Q: The target is an EthD domain-containing protein: MPKGVLLVESRPSSPDRLDEFNKWYEEVHIPEVLALEGFVSARRLRPLDGDGPIVTIYDVDGEDLGAVASGLSSAARNGAFTWSDSMQMDPPPAMRFLEETPER

The starting antibody Fv, its chains H: and L: each numbered sequentially, is: VH: EVQLVQSGAEVKKPGESLKISCKGSGYTFTFYPTGWVRQMPGKGLEWMGDIFVGYSIAYYSEKFKVQVTISADKSISTAYLQWSSLKASDTAMYYCARPGRKKGKKEMYWGQGTLVTVSS VL: DIVMTQTPLSLSVTPGQPASISCRSSQSVLAANGRNLLHWYLQKPGQSPQLLIYEGSNRAEGVPDRFSGSGSGTDFTLKISRVEAEDVGVYYCMQMYSETFTFGQGTKVEIK

This is the structural model for those sequences.
């Protein structure tokens, strides 16, 4: 099956809400995303040097990674996610779908 | 409390432009899509499209894709539906709607509707 | 686009009697997470639509328990166990599974 990732950079709405943001993200948001077709697993990374967004990497696979991406936007559009105002939305999280390059 | 308040009724002639509005309140406007639904006189509901305001991405039903423009102004929490050149067949009630989820339960909020009458 | 077909398109019901409305989709609306992305709305005369049943079988907040939904995949049913005067209006099924959302034609429910 074709494999790839969804890379998401997100921030708490303020520094003092970081723990609330992480808890919501891990306990509520990630499970809701992983329930979608083609989303396999997730891991979260913080900046080594302190400043910067929290990075969440979802492993994705499916016969059509474009369909996996469309499934995410459709879920957001049909109210599938429980949001928290502990996440910054102005600007919104940066998202990139990436496909795995062929092995050499 | 979540509310969607639409602009008032419009009486227009064919060929005129029009932009109607839907102002959301009681929620973080950029977290949610705002959709538009048409109901022609005596007819059923038709989904026209929606905009995910946080990313400024609009989605359209194929039927409406070239007929209207869906946009938003996040600074005033307002979504828009716009025609460059109205036709008599655009006479309808237009609703905005916001899907969502709270405590695991699906919700849908609707505006009060904007009646658009296009006649010569 | 996913075509949603409702039957019947019109019902005339004696008060206190049951009513049943069918909705069939041209393709499955069952998502990978087990949710049927099929919803029922009631539009009472002169009002905006209101959510009645979500995801095939769940009653929305404040909806009386005489309303129930069933079905999965392509075939869905809305039932009213005892029709009351306040239930008059047009009932729509709607799929939010695909990228383009679609409604059924509507079923007008009247009291006779």
């Amino acid at each position: 099956m074709p494999k790839g990732v969804l890379l998401v950079e997100s921030r708490p709405s303020s520094p003092d809400r970081l723990d609330e943001f992480n808890k919501w993200y891990e306990e509520v948001h990630i499970p809701e995303v992983l329930a979608l077709e083609g989303f396999v697993s997730a891991r979260r990374l913080r900046p080594l040097d302190g400043d910067g967004p929290i990075v969440t990497i979802y492993d994705v696979d499916g016969e059509d990674l474009g369909a996996v991406a469309s499934g995410l936007s459709s879920a957001a559009r049909n109210g599938a996610f429980t949001w928290s105002d502990s996440m910054q939305m102005d600007p919104p999280p940066a998202m990139r779908f990436l496909e795995e390059t062929p092995e050499r | 409390e979540v509310q969607l308040v639409q602009s008032g009724a419009e009486v227009k002639k064919p060929g005129e432009s029009l932009k109607i509005s839907c102002k959301g309140s009681g929620y973080t406007f950029t977290f949610y899509p705002t959709g538009w639904v048409r109901q022609m006189p005596g007819k059923g509901l038709e989904w026209m499209g929606d905009i995910f305001v946080g990313y400024s991405i609009a989605y359209y039903s194929e039927k409406f894709k070239v007929q209207v423009t869906i946009s938003a102004d996040k600074s005033i929490s307002t979504a828009y539906l716009q025609w460059s050149s109205l036709k008599a067949s655009d006479t309808a009630m237009y609703y905005c709607a916001r899907p969502g989820r709270k405590k695991g339960k699906k919700e849908m909020y609707w505006g009060q509707g904007t009646l658009v009458t296009v006649s010569s | 686009d996913i075509v949603m077909t409702q039957t019947p398109l019109s019902l005339s019901v004696t008060p206190g009697q049951p009513a049943s409305i069918s909705c069939r989709s041209s393709q499955s609306v069952l998502a990978a997470n087990g949710r049927n992305l099929l919803h029922w709305y009631l539009q009472k005369p002169g009002q905006s639509p209101q959510l009645l049943i979500y995801e095939g079988s769940n009653r929305a907040e404040g909806v009386p328990d005489r309303f129930s939904g069933s079905g999965s995949g392509t075939d869905f049913t809305l039932k009213i166990s005892r029709v009351e005067a306040e239930d008059v209006g047009v009932y729509y099924c709607m799929q939010m599974y695909s990228e383009t959302f679609t409604f059924g034609q509507g079923t007008k429910v009247e009291i006779k």

A: All structures and binding effects here are computed, not measured.

Q: H:Asp50 forms a salt bridge with target Arg77. Is a variant with tyrosine in its place expected to keep, gain or lose binding?

A: Likely to lose a great deal. No reliable pose emerges, plausibly because Arg77 loses its negatively charged partner.

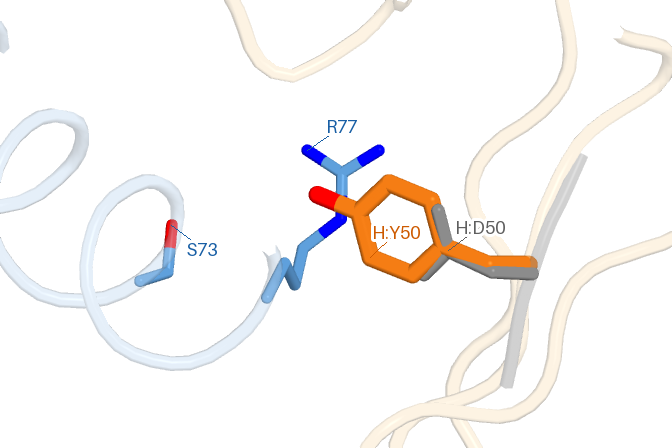
Tyrosine (orange) in place of H:Asp50 (gray), overlaid on the earlier pose, with target Ser73 and Arg77 (blue). Each close-up shows one of several predicted models, with close polar atoms joined by dashes; only those that persist from model to model count as bonds in the text.

Q: L:Phe101 rests against target Arg77 and Asn78. Does glutamate in its place sacrifice binding strength?

A: Yes, predicted strength falls sharply, and the bound arrangement is uncertain. An extra acid apparently cannot replace the ring's packing, even near arginine.

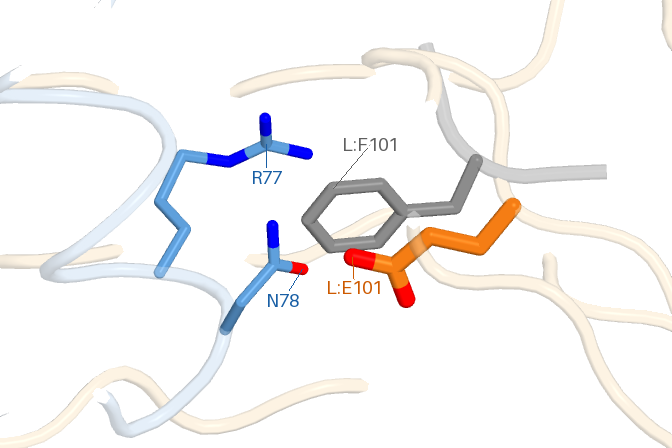
Glutamate in place of L:Phe101, with target Arg77 and Asn78.

Q: I'm tempted to skip leucine in place of H:Pro33, which touches target Arg77. Would I miss a better binder?

A: No, modelled binding declines steeply, with no dependable pose. Leucine may be too bulky here.

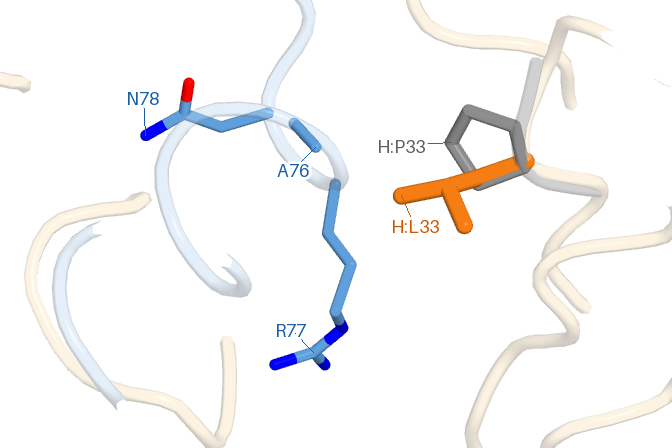
Leucine in place of H:Pro33, overlaid on the earlier pose, with target Ala76, Arg77 and Asn78.

Q: L:Met96 touches target Asn78 and hydrogen-bonds to it through its own backbone. Suppose threonine took its place. Would the binder be poorer?

A: No, it is predicted to be about as good. Threonine also touches and hydrogen-bonds to Asn78, which may suffice, although H:Arg101 loses its bond to target Gly79. Methionine stays.

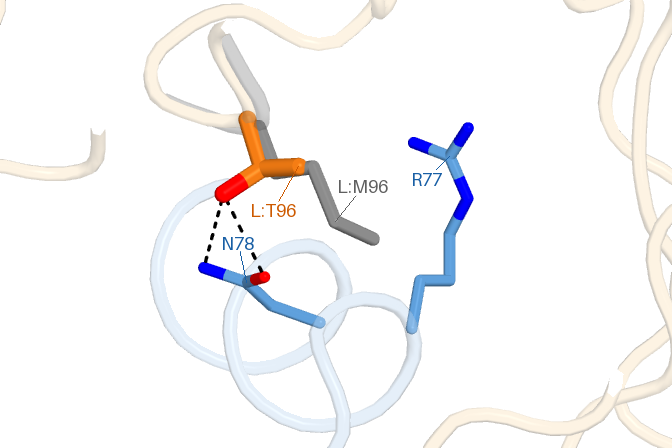
Threonine in place of L:Met96, with target Arg77 and Asn78.

Q: The backbone of L:Glu99 hydrogen-bonds to target Arg77. Is asparagine in its place a help, a hindrance or neither?

A: A predicted hindrance. Asparagine keeps that bond and adds one to target Ser74, but losing negative charge near Arg77 may cost more.

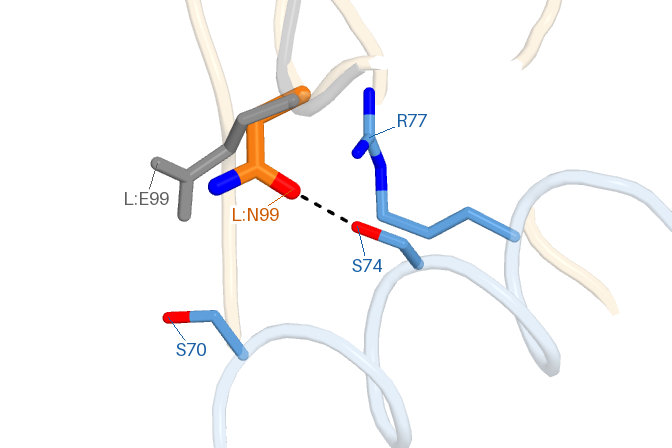
Asparagine in place of L:Glu99, with target Ser70, Ser74 and Arg77.

Q: L:Leu37 only grazes target Asn78. What consequence does isoleucine in its place have?

A: Computed binding becomes stronger, making this the best design so far. Isoleucine's contact is equally faint, so the contacts don't explain the gain.

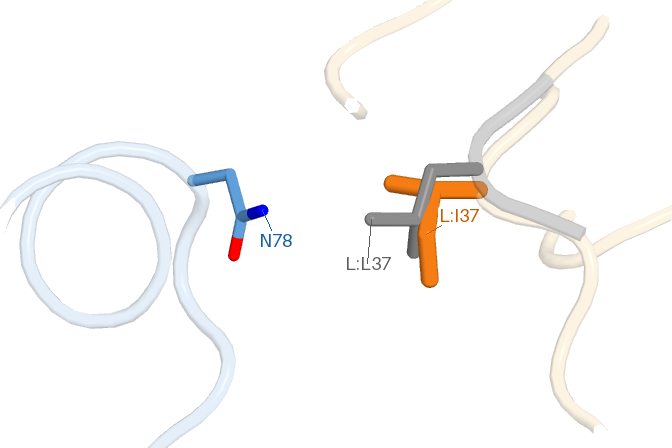
Isoleucine in place of L:Leu37, with target Asn78.

Q: H:Phe31 lies against target Trp83, Met87 and Met89, its backbone bonding to Trp83. With leucine in its place, should that design keep, gain or lose binding?

A: Likely to gain, and the substitution carries forward. Leucine keeps the backbone bond and touches target Trp83, Asp85 and Met89. A smaller hydrophobic side chain may fit this patch more comfortably.

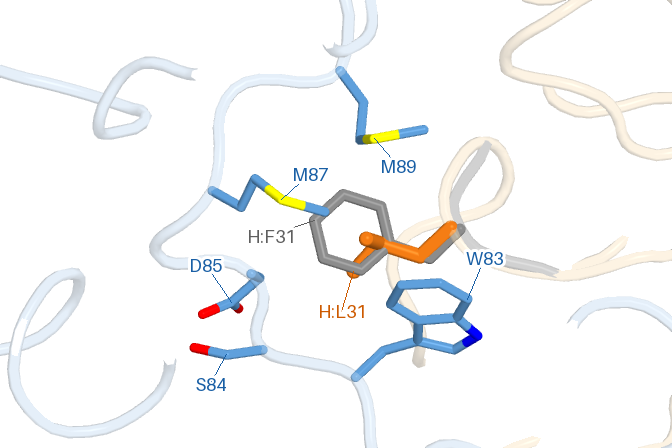
Leucine in place of H:Phe31, with target Trp83, Asp85, Met87 and Met89.

Q: H:Tyr59 hydrogen-bonds to target Ser73 and leans on Arg77. Does glutamate in its place sacrifice strength?

A: No, predicted strength is roughly preserved, so tyrosine stays. Glutamate touches Arg77 without the Ser73 bond, suggesting that bond is dispensable. Meanwhile, H:Tyr55 trades its target Pro92 contact and Pro93 bond for Trp83 and Met89 contacts.

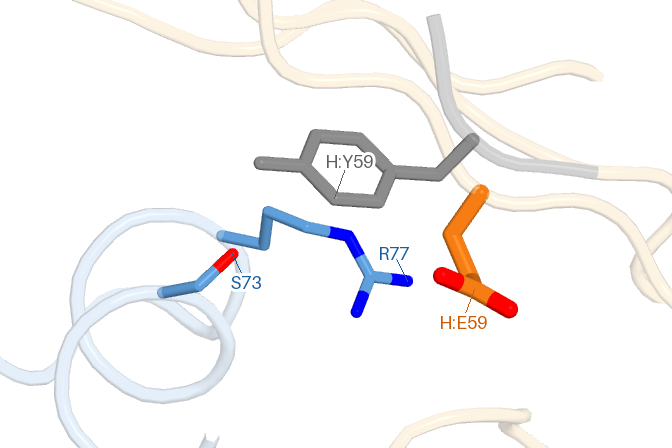
Glutamate in place of H:Tyr59, with target Ser73 and Arg77.

Q: H:Gly54 skims target Met89 and Pro92, while H:Arg101 bonds to the backbone of target Gly79 and Ala80. Would skipping methionine in place of H:Gly54 plus tyrosine in place of H:Arg101 mean missing a better binder?

A: No, expected binding is far weaker. Methionine reaches target Trp83 and Met89, and tyrosine bonds backbone to backbone with Gly79, but the Ala80 bond disappears. Crowding at H:54 or losing arginine could be responsible.

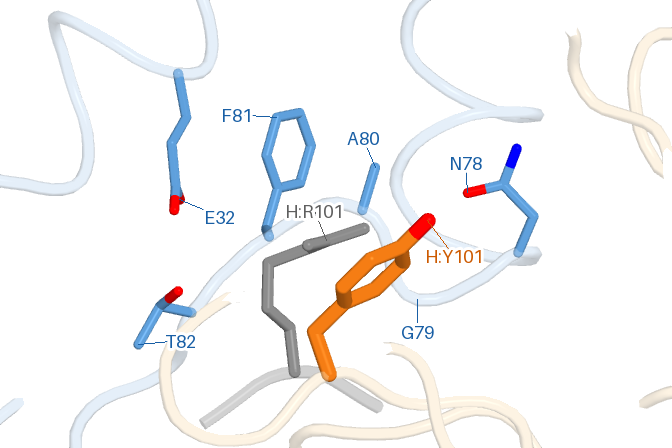
Tyrosine in place of H:Arg101, with target Gly79, Ala80, Phe81 and nearby residues.

Q: H:Asp50 pairs with target Arg77, and H:Phe52 touches target Ala76 and Trp83. Suppose tyrosine and methionine took their respective places. Would binding be poorer?

A: Yes, much poorer in the prediction. Tyrosine hydrogen-bonds to Arg77, and methionine touches Ala76 and Arg77. As with tyrosine alone, the missing salt bridge is the likely cause.

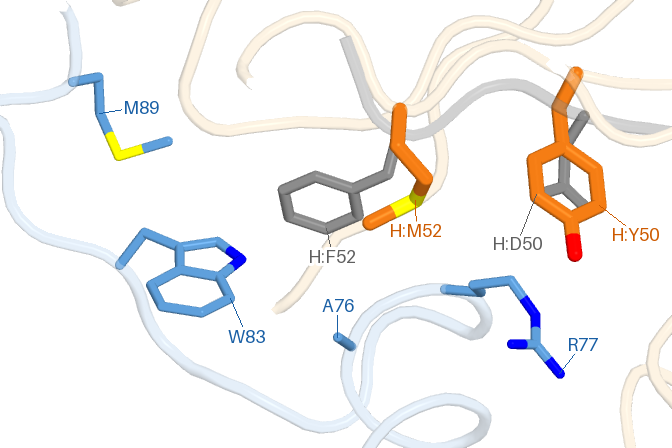
Tyrosine in place of H:Asp50 and methionine in place of H:Phe52, with target Ala76, Arg77, Trp83 and Met89.

Q: H:Tyr32 contacts target Trp83, and L:Ala32 contacts target Glu37. What is your verdict on asparagine and glycine in their respective places?

A: A large predicted hindrance. Both replacements hardly reach those partners, and H:Leu31 loses target Asp85. Reduced packing probably matters, though neither substitution can be singled out.

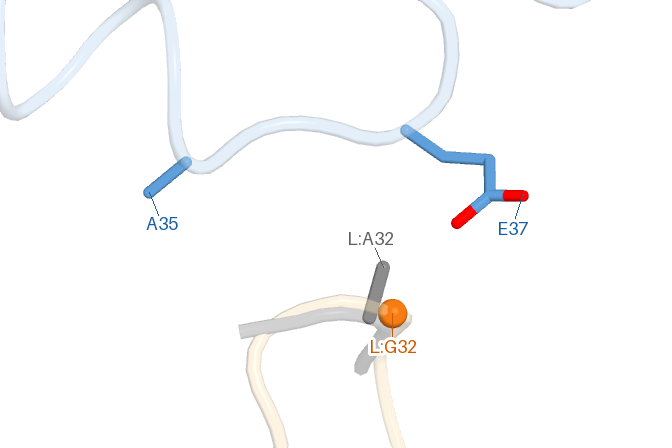
Glycine in place of L:Ala32, with target Ala35 and Glu37.

Q: What follows from alanine in place of H:Pro33, which touches target Arg77, together with leucine in place of H:Phe52, which touches target Ala76 and Trp83?

A: Modelled binding strengthens, and both join the best design so far. Alanine retains Arg77, leucine meets Ala76 and Arg77, and H:Pro99 now reaches target Asn78. The smaller pair may settle better around this helix, but their separate contributions are unknown.

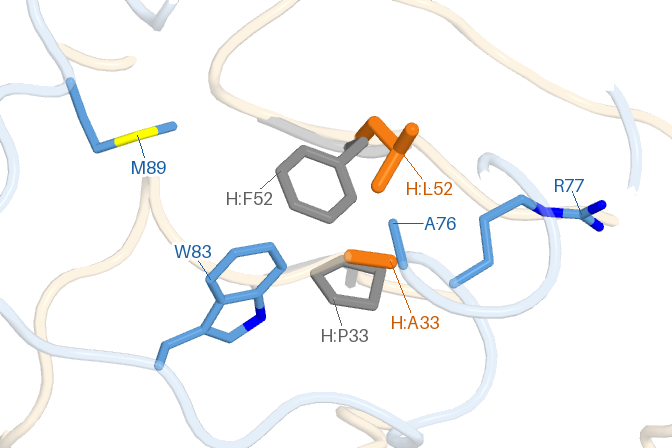
Alanine in place of H:Pro33 and leucine in place of H:Phe52, with target Ala76, Arg77, Trp83 and Met89.

Q: H:Tyr59 now rests against target Ser73 and Arg77. Is glutamine in its place expected to keep, gain or lose binding?

A: Likely to keep it. Glutamine hydrogen-bonds to Arg77 while H:Lys106 loses its bond to target Asn78, perhaps an even trade. Tyrosine remains.

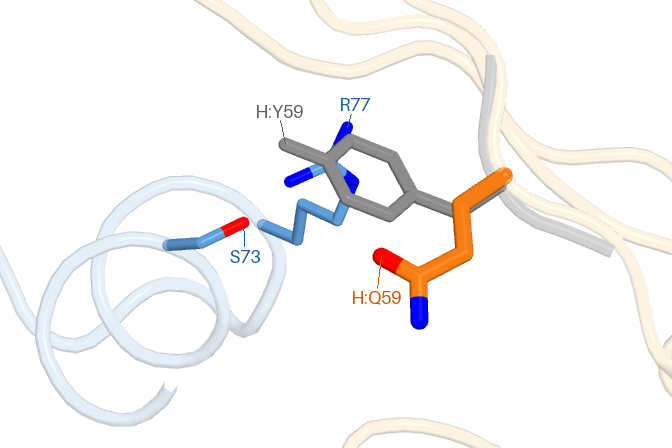
Glutamine in place of H:Tyr59, with target Ser73 and Arg77.

Q: H:Ala33 touches target Arg77, and H:Leu52 touches target Ala76 and Arg77. Do tyrosine and isoleucine in their respective places sacrifice strength?

A: Yes, predicted strength drops. Tyrosine covers Ala76 and Arg77, but isoleucine makes no lasting contact. The large ring may displace its neighbour, or isoleucine's branching may fit poorly.

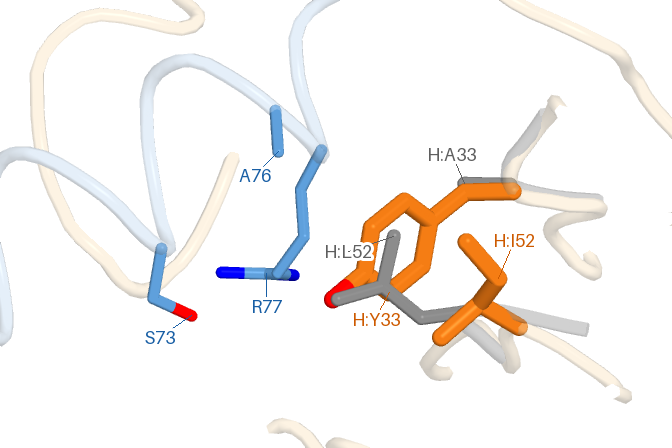
Tyrosine in place of H:Ala33 and isoleucine in place of H:Leu52, with target Ser73, Ala76 and Arg77.

Q: H:Tyr59 contacts target Ser73 and Arg77, while L:Arg35 just brushes target Ala80. If I pass over phenylalanine and valine in their respective places, do I miss a better binder?

A: No, computed binding is about the same, and neither is kept. Phenylalanine preserves both contacts and valine has no consistent partner, so the hydroxyl and this arginine seem to add little.

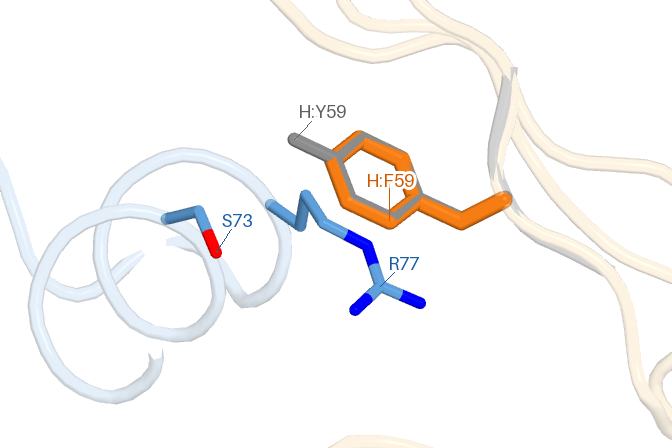
Phenylalanine in place of H:Tyr59, with target Ser73 and Arg77.

Q: Suppose tryptophan stood in place of H:Leu52, which lies against target Ala76 and Arg77. Would the binder be poorer?

A: No, it is predicted to be about as good. Tryptophan also reaches target Ser73 and Met95, but H:Asp50 loses its packing against Arg77, possibly offsetting that. Leucine stays.

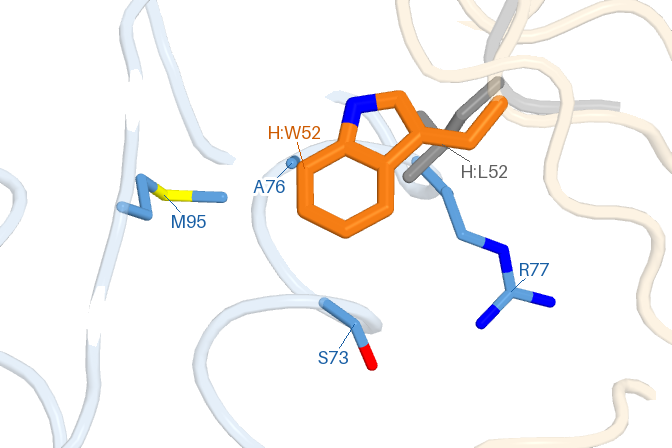
Tryptophan in place of H:Leu52, with target Ser73, Ala76, Arg77 and Met95.

Q: Which design is best overall?

A: The one carrying L:Ile37, H:Leu31, H:Ala33 and H:Leu52, predicted to bind far better than the start, with a confidently modelled interface: VH: EVQLVQSGAEVKKPGESLKISCKGSGYTFTLYATGWVRQMPGKGLEWMGDILVGYSIAYYSEKFKVQVTISADKSISTAYLQWSSLKASDTAMYYCARPGRKKGKKEMYWGQGTLVTVSS VL: DIVMTQTPLSLSVTPGQPASISCRSSQSVLAANGRNILHWYLQKPGQSPQLLIYEGSNRAEGVPDRFSGSGSGTDFTLKISRVEAEDVGVYYCMQMYSETFTFGQGTKVEIK

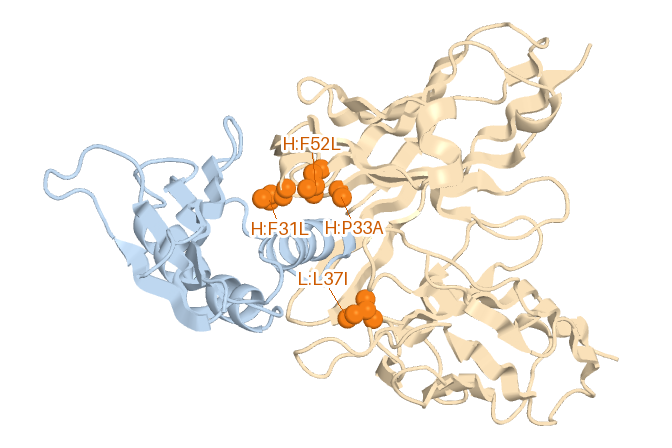
The final complex, with the target pale blue, the binder pale orange and side chains differing from the start as orange spheres.

Q: What does this target want from a binder?

A: The predictions favor enclosing target Arg77 and Asn78 with an acid at H:50, an aromatic ring at L:101 and glutamate at L:99, plus a small H:33 paired with leucine at H:52. They also prefer isoleucine at L:37, for unclear reasons.

Along the target's loops, the favored design sets H:Leu31 and H:Tyr32 against Trp83, H:Arg101 against the Gly79 and Ala80 backbone, H:Tyr55 against Pro92 and Pro93, and L:Ala32 against Glu37. H:59 tolerates varied side chains.

The predictions argue against removing the acids near Arg77, putting an acid at L:101 or adding bulk at H:33. They also disfavor shrinking H:Tyr32 and L:Ala32 together, or enlarging H:Gly54 while replacing H:Arg101.